# Editing a minibinder against a DUF4440 domain-containing protein

The binder covered a patch of hydrophobic strand residues, neighboring loops and a proline-rich tail on its target, a DUF4440 domain-containing protein from Actinomycetota. All structures and binding outcomes were computed, and none was tested experimentally.

Target: MRSTENEIRDLGARWADAEVRGDTEALDAMTTADFTLVGPLGFVLGKPQWLQRYRGGDLVTEKLDWTEVDVRDHGTAAVSVGVHTQEGTHQGNRVDGRFRVTHVFVRDDDRWLIAGIHLSPIGGPPPFARPEAPGR

Starting binder, 77 residues: ESRAERILRQFARYLSADELRVLARFADSDDERLRSEFYAIYAQTFPDGSPSAEEAKAFLRLFKRYLRELERERERR

Predicted starting complex, target first:
Amino acid sequence: MRSTENEIRDLGARWADAEVRGDTEALDAMTTADFTLVGPLGFVLGKPQWLQRYRGGDLVTEKLDWTEVDVRDHGTAAVSVGVHTQEGTHQGNRVDGRFRVTHVFVRDDDRWLIAGIHLSPIGGPPPFARPEAPGR
Amino acid sequence: ESRAERILRQFARYLSADELRVLARFADSDDERLRSEFYAIYAQTFPDGSPSAEEAKAFLRLFKRYLRELERERERR
């Protein structure tokens, strides 16, 4: 028997891999029918709008790290808070970014699905206003 | 037409020329950090379309704050 935290972290790894592959079928299968994403300005994308950004190669995710993840188990639901660090391009422009991210998960029979994602800027100065250290 | 010009035209229905210049400081910057910040937020907000009036104003408010931080960074040099 896997713990909820292990199942959620496994789902997150599969989600990150699906994003890097641009695999909208996998992303659709990992999310509820009524899935929404709240972007960093507080506006809501429905699932069709969210998936559209990966179609046609417009958004290319080269790397997606989901780190500093705290998972809270509530039985048939779970909530995580973590850091979403992305590297990639959108129609030829760099879209590297780092966001605080909340996921809401629901259990559907024997599997977990993502019901919602909420991104926000991380508090403090913007990334470009912070010193960049060489390497590590 | 540059990519930055194409994207900024989507805001032009709702923002003044001076307001668009705030966004252009990032979207059309020679500094990759500024461009990446702009496009990362844009991509996570507007995956396939033009902003609404409310969305354009929210985007402007964020980047006005970021402009103040950029100016603080330059003053510290």

The binder made contact mainly through helices 3 and 4. Each variant was built from and compared with the working design, meaning the best one so far.

## L to Y at position 70

This edit produced tighter predicted binding and was kept. On helix 4, leucine had rested against target F128, whereas tyrosine only grazed target R130 and P131. The binder shifted, with its F26 and R33 leaving target F128 and its S36 reaching target D96, so the gain may reflect repositioning.

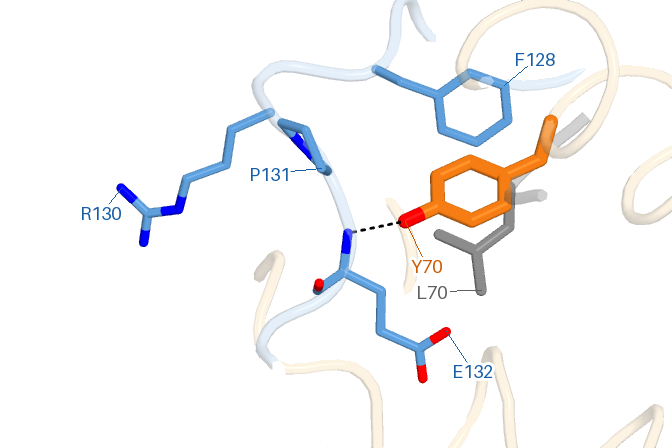
L (gray) to Y (orange) at position 70, with target F128, R130 and P131 in blue. Throughout, dashed lines are the polar contacts of just the one model drawn; the text counts only contacts that most of the models share.

## D to P at position 48

With proline here, the modeled interface became weaker, so aspartate stayed. This loop position gained contacts with target Q52 and R53, but binder P47 lost target Q49. A second consecutive proline may have constrained the loop unfavorably.

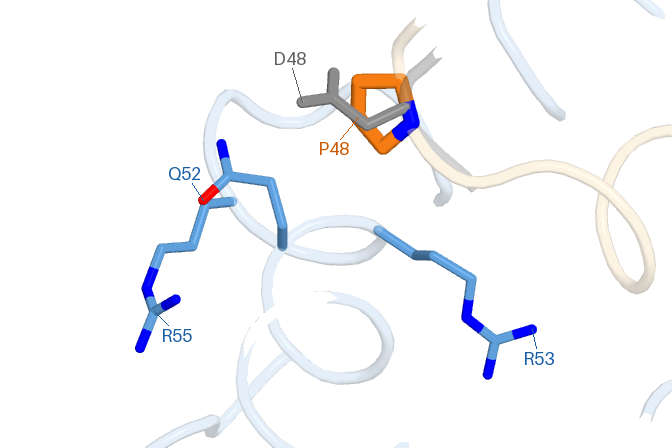
D to P at position 48, with target Q52 and R53.

## R to S at position 3

The serine variant showed a predicted gain in affinity and became the working design. On helix 1, arginine had touched target G92 and N93 and hydrogen-bonded to the G92 backbone. Serine bonded to target N93 instead, perhaps at a lower cost in side-chain freedom.

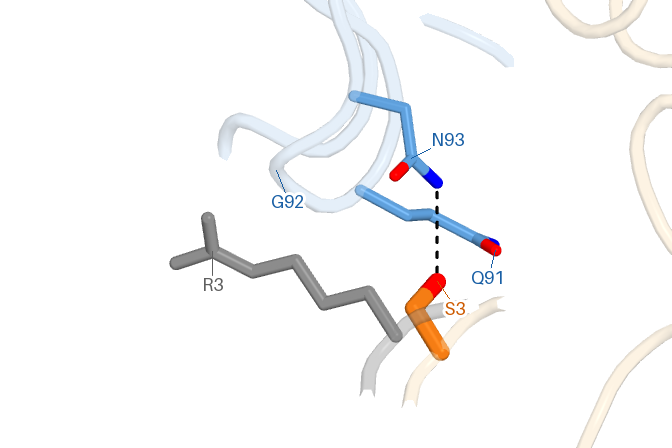
R to S at position 3, with target G92 and N93.

## R to S at position 72

Following this edit, the target was predicted to be bound about as well as before. Neither side chain made steady target contact from helix 4, and arginine stayed.

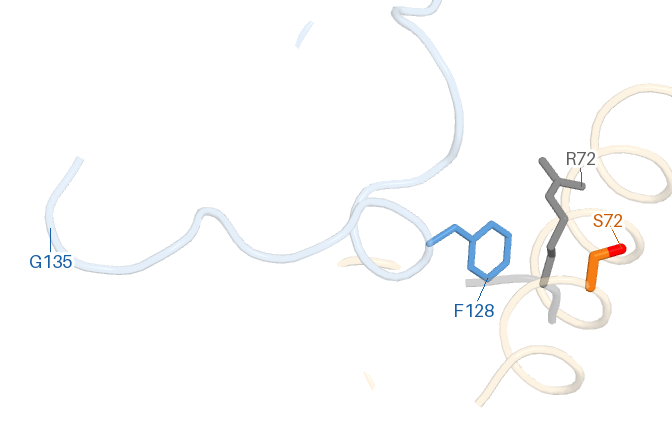
R to S at position 72, with target F128 and G135.

## S to H at position 3, S to Q at 36, Y to Q at 66

With these edits, predicted affinity fell sharply, and all were dropped. Binder S3 had hydrogen-bonded to target N93, and binder S36 to the target D96 backbone, while binder Y66 lay against target G124 and P125. The variant could not be placed reliably, leaving its contacts and the responsible edit unknown.

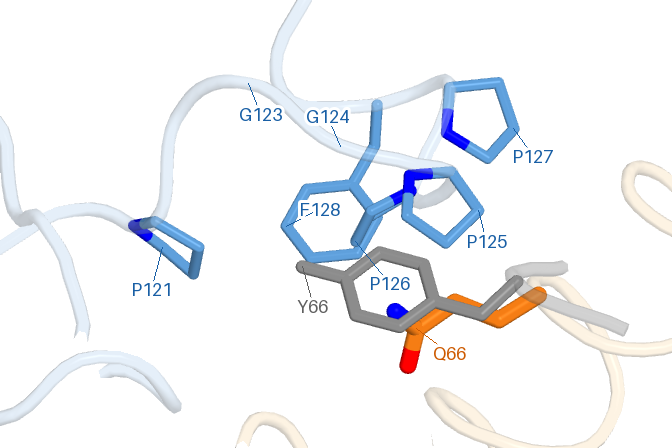
Y to Q at position 66, with target G124 and P125.

## E to F at position 37

Phenylalanine here produced tighter predicted binding and was kept. On helix 3, glutamate had touched only target P126, while the ring also covered G124 and P125. Glycine exposes its backbone and proline offers a nonpolar ring, both plausible partners for an aromatic face.

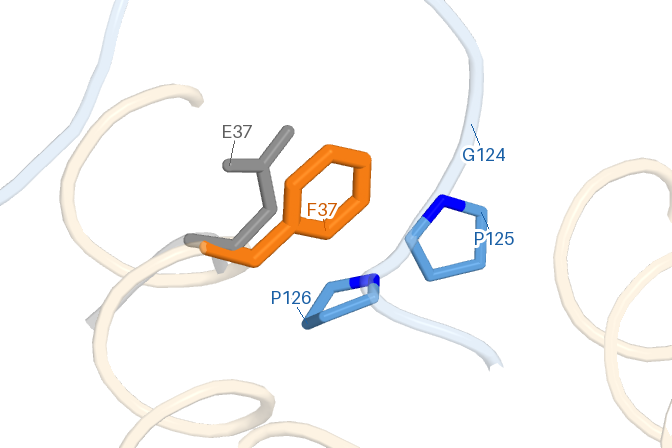
E to F at position 37, with target G124, P125 and P126.

## F to V at position 26, F to Q at 37, T to S at 45

Under these edits, the modeled interface became weaker, and none was kept. Valine lost target P125, glutamine only brushed target G124 and P125, and serine held target L41 but lost F43. Reduced nonpolar packing was a likely cause, though this variant isolated no single edit.

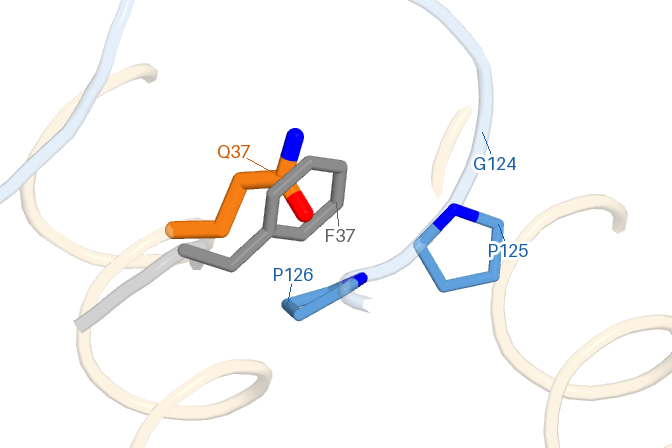
F to Q at position 37, with target G124, P125 and P126.

## Y to R at position 66

The arginine variant showed a large predicted loss of affinity and was discarded. Arginine kept target P125 and hydrogen-bonded to the G123 backbone but lost G124, while contacts elsewhere with target F43, F99 and P126 were lost. The new bond apparently could not replace the ring's packing.

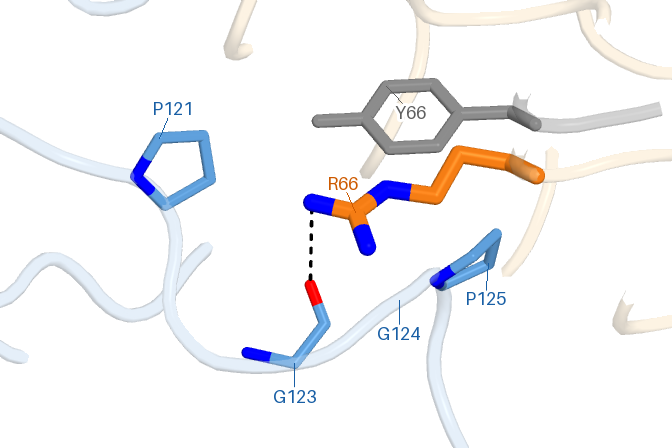
Y to R at position 66, with target G123, G124 and P125.

## A to T at position 43, D to S at 48, E to W at 55

Following these edits, the target was predicted to be bound far worse, so all were dropped. Threonine still met target H90 and tryptophan still met target F43. Serine lost target Q52, and binder F46 lost target F43. These modest changes did not explain so large a decline.

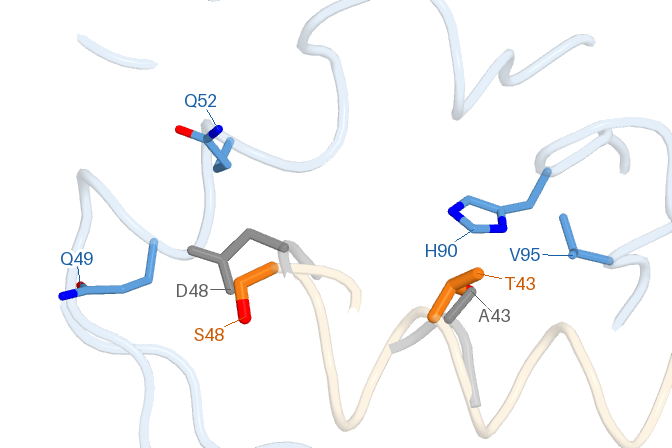
A to T at position 43 and D to S at 48, with target Q52 and H90.

## L to F at position 62

With phenylalanine introduced, predicted affinity fell, and leucine stayed. Both touched target L41 from helix 4, but binder F26, F37 and A40 lost target P125, P126 and F99, respectively. Despite gains elsewhere, the bulkier ring may have disturbed the fit.

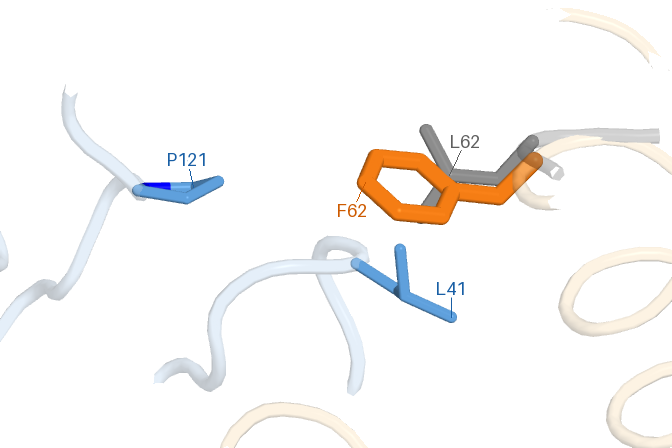
L to F at position 62, with target L41 and P121.

## R to H at position 6, A to M at 40, Q to Y at 44

Together, these edits produced tighter predicted binding and were carried forward. Histidine, like arginine, hardly reached target Q91. On helix 3, methionine added target G97 to alanine's contacts with V95 and F99. Tyrosine traded glutamine's hydrogen bonds to target R53 and Q86 for packing, kept target P40, F99 and L119, and added L59 and V95. Fuller coverage of this largely hydrophobic patch probably helped, but no edit could be credited alone.

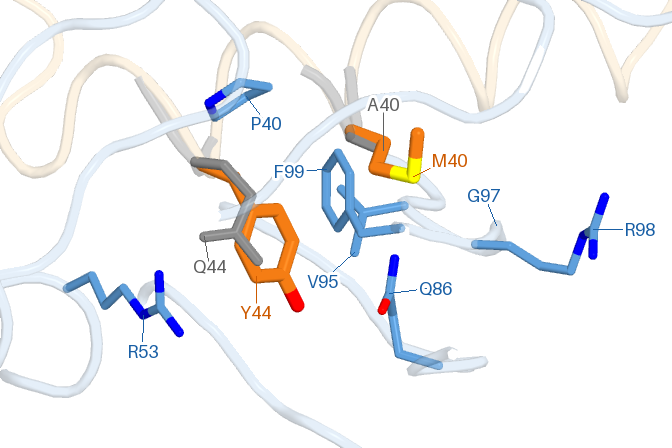
Q to Y at position 44 and A to M at 40, with target R53, Q86, V95 and F99.

## A to F at position 58

Under this edit, the modeled interface became much weaker, so alanine stayed. On helix 4, it had skimmed target L41 and F43. The ring engaged target F43, but the binder shifted, losing contacts with target G124 and P126 and its bond to D96. There was probably too little room.

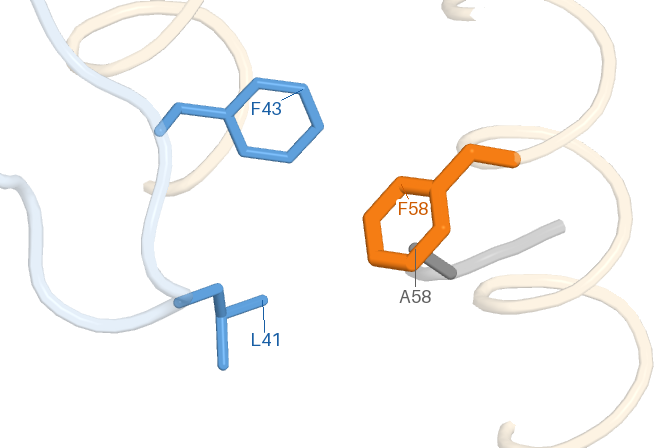
A to F at position 58, with target L41 and F43.

## T to S at position 45

The serine variant showed essentially no change in predicted affinity and was not kept. This helix 3 position retained target L41 and lost F43. New contacts from binder F46 to target L41 and binder A58 to target F43 may have compensated.

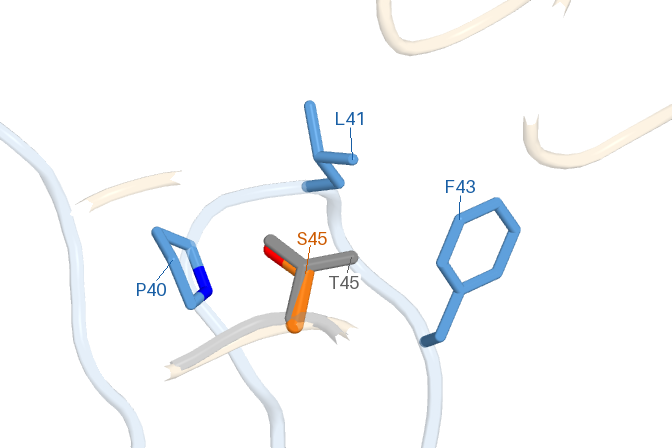
T to S at position 45, with target L41 and F43.

## F to Y at position 37

Following this edit, the target was predicted to be bound about equally well, and phenylalanine stayed. Both rings covered target G124 and P125, suggesting that the aromatic face mattered and the hydroxyl added little.

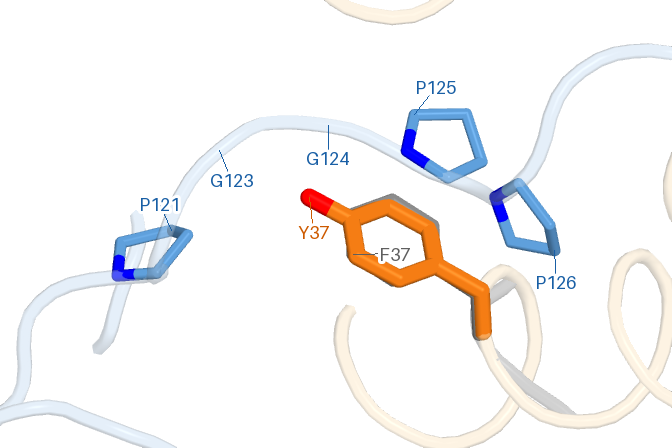
F to Y at position 37, with target G124 and P125.

## R to W at position 74

With tryptophan introduced, predicted affinity held roughly steady, so arginine stayed. Contact at this end of helix 4 simply moved from target P131 to R130.

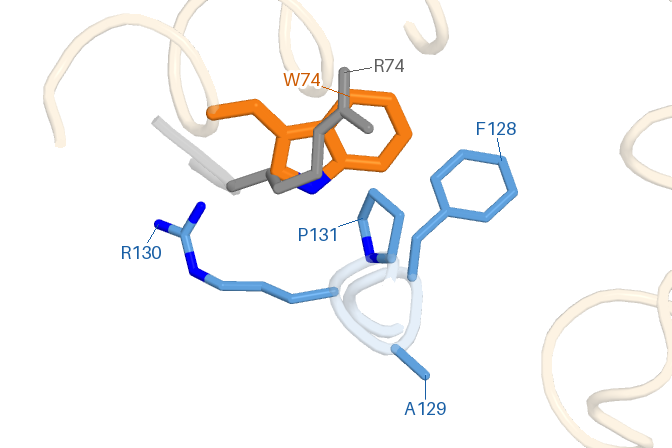
R to W at position 74, with target R130 and P131 and the old binder overlaid on the new pose.

## E to P at position 32, Y to F at 39, I to M at 41

These helix 3 edits produced tighter predicted binding and were kept. Proline gave up glutamate's faint contact with target R94, phenylalanine retained target N93, and methionine retained target P40, F99 and P121. Binder F37 regained target P126. A subtly better fit was possible, but the contacts did not single out a cause.

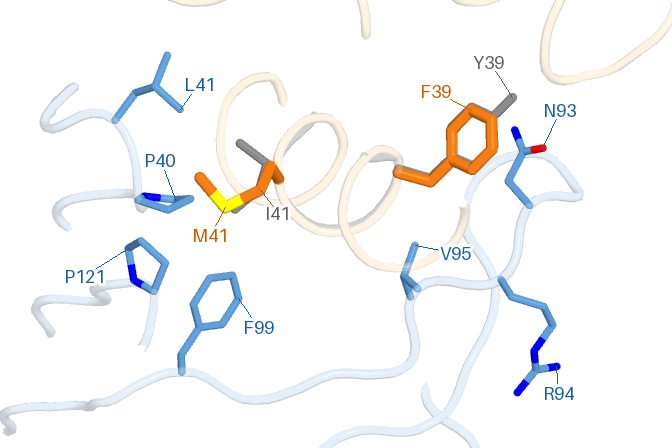
I to M at position 41 and Y to F at 39, with target P40, N93, F99 and P121.

## The final design and what the target wants

That last variant was the best overall, with far better predicted binding than the starting binder.

Final binder: ESSAEHILRQFARYLSADELRVLARFADSDDPRLRSFFFMMYAYTFPDGSPSAEEAKAFLRLFKRYLREYERERERR

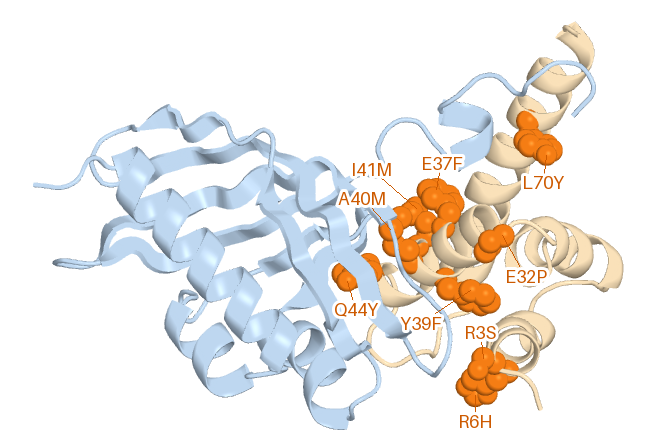
The final complex, with the target pale blue, the binder pale orange and side chains that differ from the start as orange spheres.

The predictions favored a largely nonpolar helix 3, with binder M40, M41 and Y44 around target F99, although each arrived alongside other edits. They also favored aromatic rings against target G124 and P125: F or Y at binder position 37, and Y at 66. At the edges, they preferred a small polar serine at binder position 3 and tyrosine at 70, which ended up against target P127 and F128.

Near target L41 and F43, the models favored keeping binder A58 small and L62 aliphatic. They argued against phenylalanine at either site, arginine at binder position 66 and proline at 48, while the edits at 72 and 74 made little difference.